Reshaping a minibinder against a Chryseobacterium DUF6705 protein

The binder covers a stretch of strands and flanking loops on its target, a DUF6705 family protein from Chryseobacterium. The strands offer small hydrophobic patches, with charged and aromatic side chains around them.

Target sequence: MKKILIIELLDYVGTWNNKIITITFKKITNKYDTTFKHYRDYLIGKFIVKDSNGNILFDNTNLSDDQAKIEGVSFRKYGTKYSLIYIDPDLCHMTGSARISFTDATKTKLEWKYSQDNDWVENECFYHGLPYSQRPEPLPSNIILTRQ

Starting binder, 63 residues in two helices: RRRRRMRRRLERYLDIFERIAREILEEALEAPPEERPEEFKEFVYELLYIAEILLDHFRKFFA

The first helix runs from the target's W120 past D117 to R99, while the second covers its R76, V73, F36 and I87. All structures and outcomes here are computed predictions, untested by experiment. Each trial alters the working design, the best so far, and its replacements are kept only if the design improves.

The first trial makes R9F, I16S and F43L, and the predicted effect on binding is detrimental. F9 trades a backbone hydrogen bond with the target's H93 for packing on H93 and W120. S16 hydrogen-bonds to the target's D117 but no longer covers T95 and G96, and L43 has no lasting contact. No single replacement can be blamed.

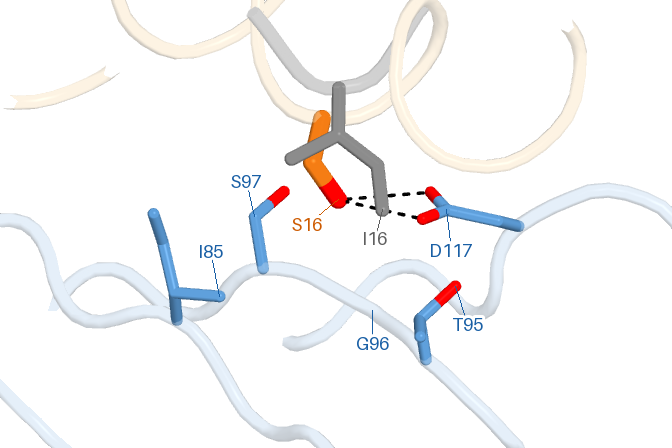
I16S, with the old side chain gray, the new one orange, and target residues including T95, G96 and D117 blue. The close-ups each come from a single predicted structure, whose polar contacts are dashed; the text counts only contacts that most of the models share.

Carrying I16V, E27M and E52L, the binder is predicted to bind worse than the working design. V16 keeps much of the old packing, and L52 removes a negative charge beside the target's D33. M27, however, rests on the target's R76 and gives up a salt bridge with R99, a loss that may outweigh that relief.

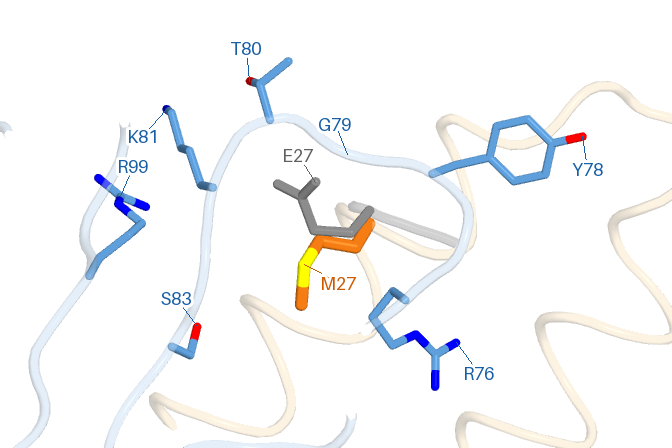
E27M near the target's R76, T80 and R99.

Grafting R5E, I24E and Y49V onto the working design loosens its modelled grip. E5 loses the target's W120 and E122, while E24 gains salt bridges with R76 and R99. V49 packs on the target's R40 and V73 without the tyrosine's hydrogen bonds to H38. The whole binder also shifts, blurring the individual effects.

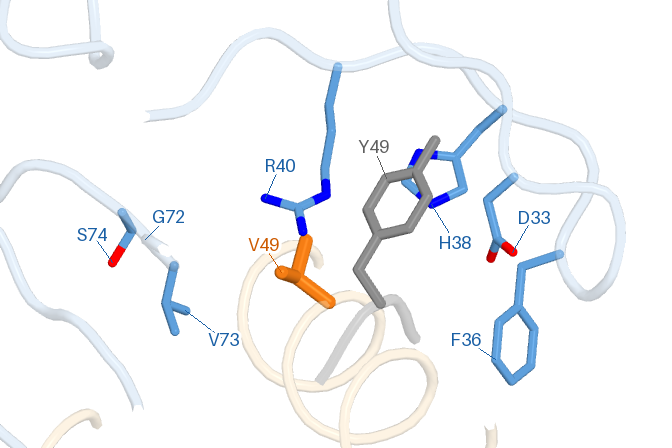
Y49V among the target's F36, H38, R40 and V73.

The computed effect of I20L, E26Y and E46I is strongly detrimental. Previously, I20 lay on the target's I85 and S97, while E26 and E46 paired with its R99 and R76. The variant cannot be placed reliably, so its contacts are unknown, but removing two acids that face arginines is a plausible cause.

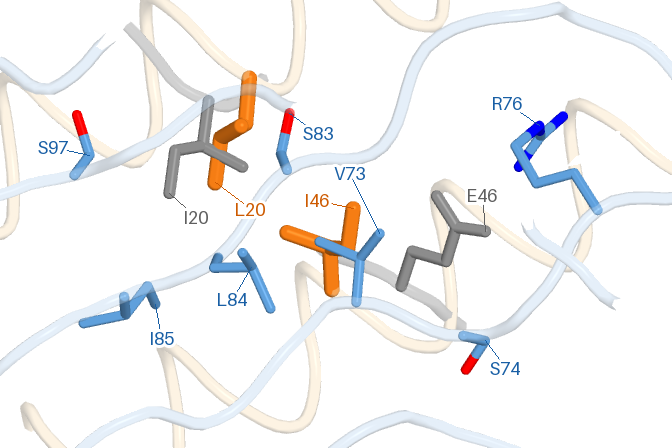
I20L and E46I, laid onto the earlier design's pose, near the target's R76, I85 and S97.

With R9F, E27D and Y45D, the binder is expected to bind better. F9 lays its ring against the target's H93 and W120, a natural match for aromatic neighbors. The shorter D27 preserves the salt bridge to the target's R99, while D45 lets go of F36 and H38. All three are carried forward, though R9F also appeared in a losing combination and cannot take sole credit.

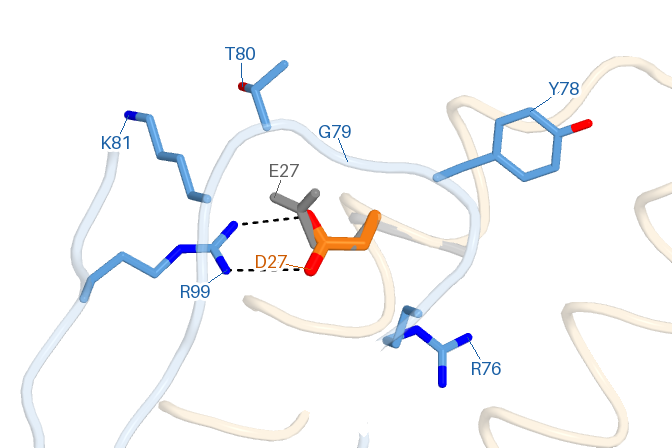
E27D beside the target's G79 and R99.

Adding E23R, E46L and F61N greatly loosens the predicted grip, and no dependable bound arrangement emerges. E23 had touched the target's S83 and R99, E46 its R40 and S74, and F61 its H93 and E122. An arginine facing the target's R99 may be repelled, and leucine cannot reproduce the polar bonds of the binder's E46.

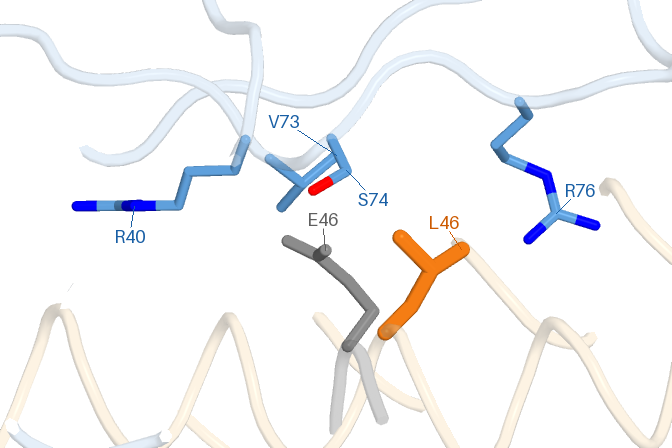
E46L near the target's R40, V73 and S74.

The modelled effect of D15R and I16T is favorable. D15 only grazed the target's D117, whereas R15 bonds to its backbone and forms a salt bridge with D119. T16 exchanges packing on the target's T95 for a hydrogen bond to D117. A positive charge and a hydroxyl probably suit this acidic loop, and both join the working design.

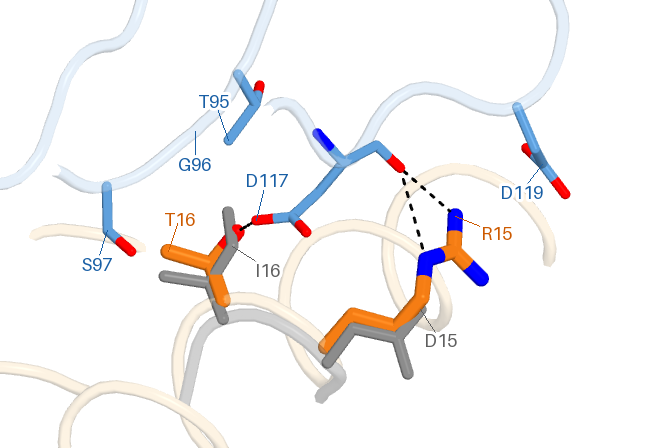
I16T and D15R beside the target's T95, D117 and D119.

Carrying R12S and E35H, the binder is predicted to bind worse. R12 reached the backbone of the target's H93 and W120, whereas the short serine contacts only D117 and N118. H35 stays on the target's Y78 but drops a salt bridge with K77. Either loss could contribute.

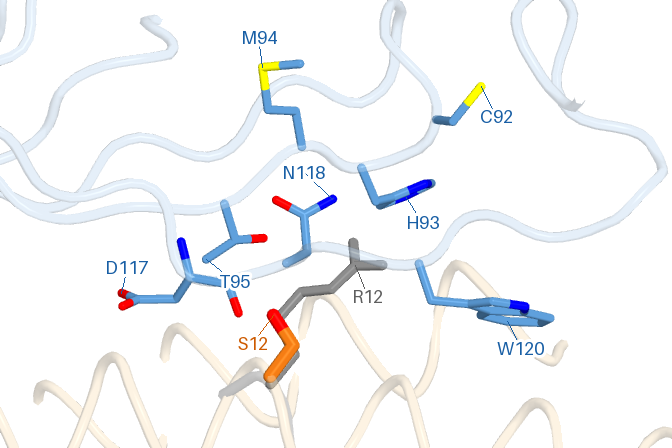
R12S among the target's H93, D117, N118 and W120.

Grafting on R8E, I24A and L54I sharply weakens the computed grip. E8 still lies against the target's W120, A24 swaps packing on R76 for a backbone hydrogen bond, and I54 only brushes I85. These modest changes explain little, although glutamate may suit a tryptophan ring less well than arginine does.

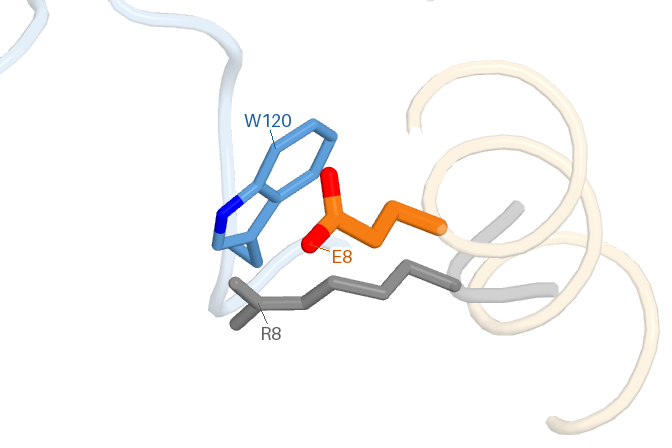
R8E against the target's W120.

The predicted effect of R19L and E46R is severely detrimental, leaving the binder's placement uncertain. R19 had hydrogen-bonded to the target's S97 and paired with D117, neither of which leucine can do. E46 had bonded to the target's S74, and reversing its charge near R40 and R76 probably brings repulsion.

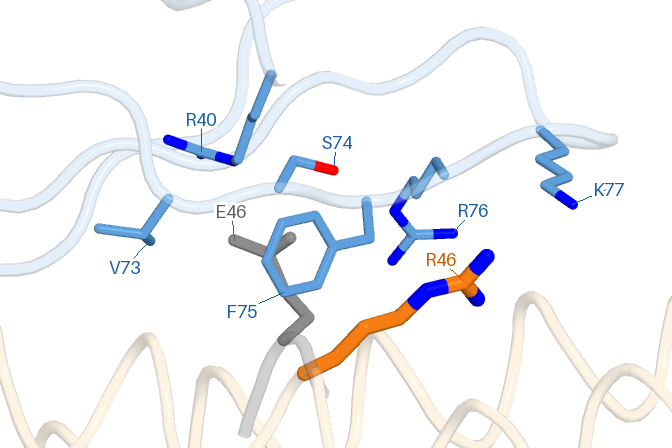
E46R near the target's R40, S74 and R76.

With A28Y and F43Y, the binder is expected to bind far worse. Both original residues only skimmed the target's R76, and neither tyrosine finds a substantial contact. Elsewhere, the binder's R12 loses packing and its D27 switches from the target's R99 to R76. The added bulk may disturb how the helices sit.

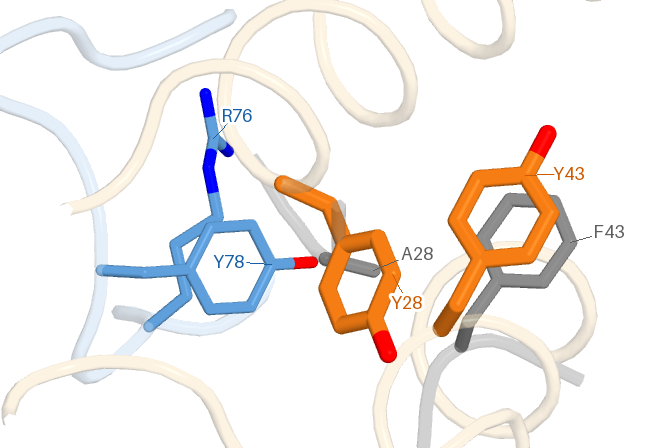
F43Y and A28Y near the target's R76 and Y78.

Introducing E35H, Y49V and E52A improves the modelled grip. H35 retains only packing on the target's Y78. V49 gives up hydrogen bonds to the target's R40 and E71 and nestles against R40 and V73, while A52 meets F36, where the glutamate had no stable contact. Small nonpolar side chains may fit this patch well. All three are kept, although E35H and Y49V each featured in an earlier loss, so the accompanying residues seem to matter.

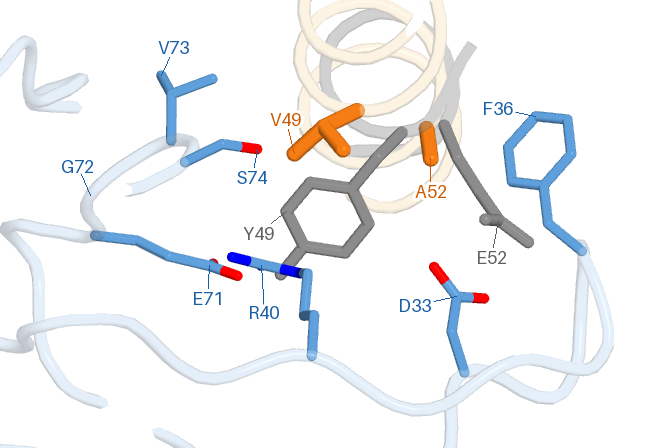
Y49V and E52A beside the target's F36, R40 and V73.

The computed effect of H35V, E42D and E46F is strongly detrimental. V35 still touches the target's Y78, but the shorter D42 loses R76 and K77. F46 covers the target's V73 and S74 without the salt bridge to R76. Every replacement of the binder's E46 has now accompanied a large loss, suggesting that the acid matters, though it never changes alone.

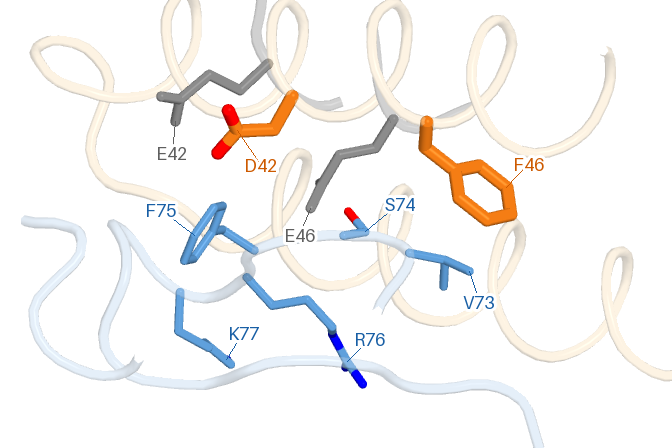
E46F and E42D along the target's V73, S74, R76 and K77.

Carrying R5K and H57T, the binder is predicted to bind much worse. K5 maintains the salt bridge with the target's E122, and T57 still meets I87. A few contacts vanish elsewhere, including the binder's Y13 against the target's I87, but the local contacts do not explain so large a drop.

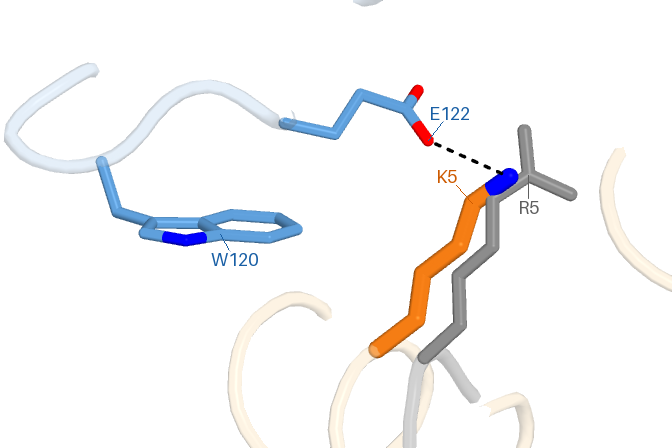
R5K beside the target's W120 and E122.

Grafting R8T, F9Y and H57N onto the working design greatly loosens its expected grip. T8 and N57 keep their target partners, W120 and I87. Y9 gains a hydrogen bond to the target's E122 but leaves W120. That lost ring contact may count, as may the lost pairing of the binder's D27 with the target's R76.

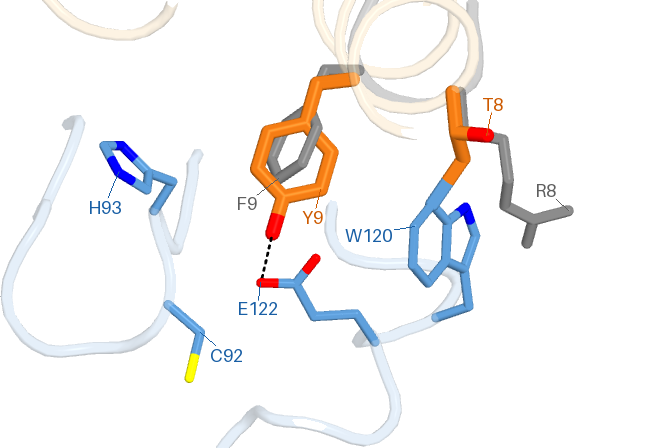
F9Y and R8T near the target's H93, W120 and E122.

The modelled effect of F9I, E23Y and F61Y is highly detrimental. I9 loses the target's H93, W120 and E122 altogether. Y23 lies against the target's R99 but cannot form a salt bridge, while Y61 stays on H93. Losing both aromatic packing and a charge pair is a likely explanation.

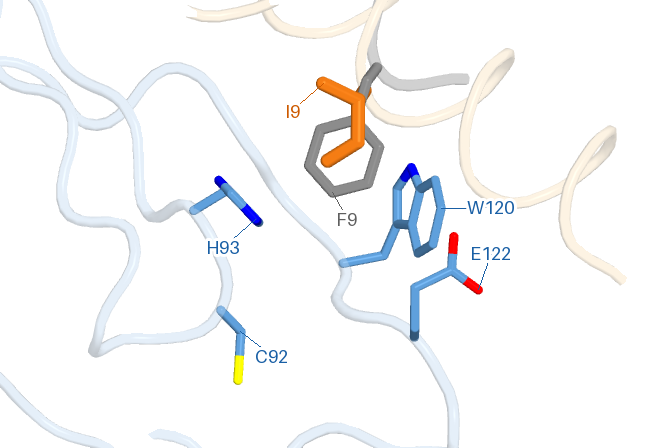
F9I near the target's H93, W120 and E122.

With F9L and R12S, the binder is predicted to bind worse. L9 scarcely reaches the target's W120, and S12 retains only packing on N118. Both trials containing R12S lose ground, consistent with a need for arginine's long reach to the target's backbone.

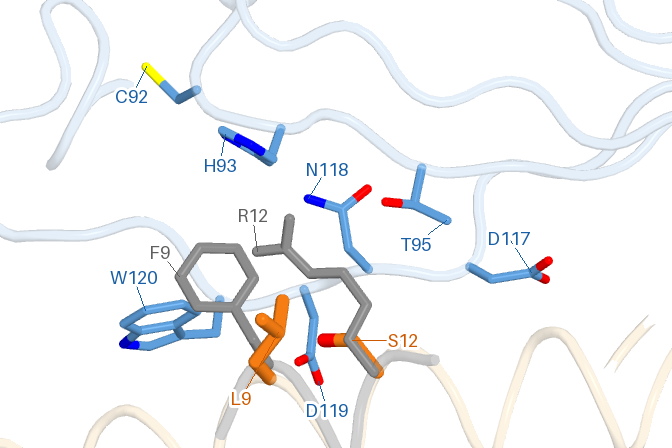
R12S and F9L among the target's H93, N118 and W120.

The best design overall comes from the twelfth trial and carries R9F, D15R, I16T, E27D, E35H, Y45D, Y49V and E52A. It is predicted to bind far better than the start, with a confidently modelled interface.

Final sequence: RRRRRMRRFLERYLRTFERIAREILEDALEAPPEHRPEEFKEFVDELLVIAAILLDHFRKFFA

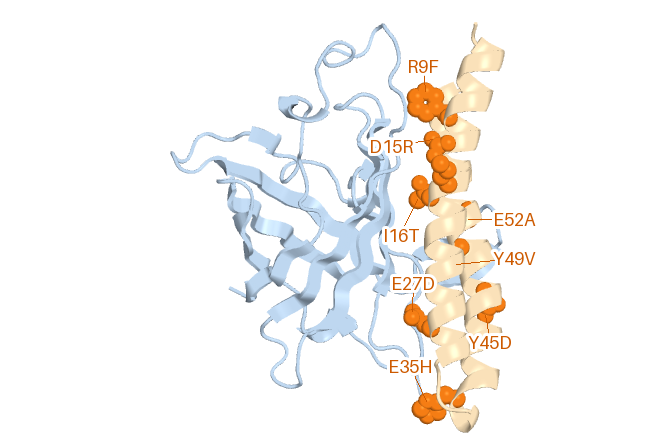
The final complex, with the target pale blue, the binder pale orange, and side chains that differ from the start as orange spheres.

Because replacements always come in groups, the preference at each position is an inference. On the binder's first helix, the predictions favor phenylalanine at 9 against the target's H93 and W120. They favor arginines at 12, 15 and 19 and threonine at 16 around the target's acidic D117 loop, then acids at 23 and 27 facing its R99.

On the second helix, the predictions favor glutamates at 42 and 46 beside the target's R76, and small nonpolar residues at 49 and 52 against its V73 and F36. Between these patches, the binder's I20, I50, I53 and H57 cover the target's V73, I85 and I87. The changes to avoid are removing or reversing the acids that face arginines, shortening the binder's R12, replacing its F9 or H57, and adding bulk at positions 28 and 43.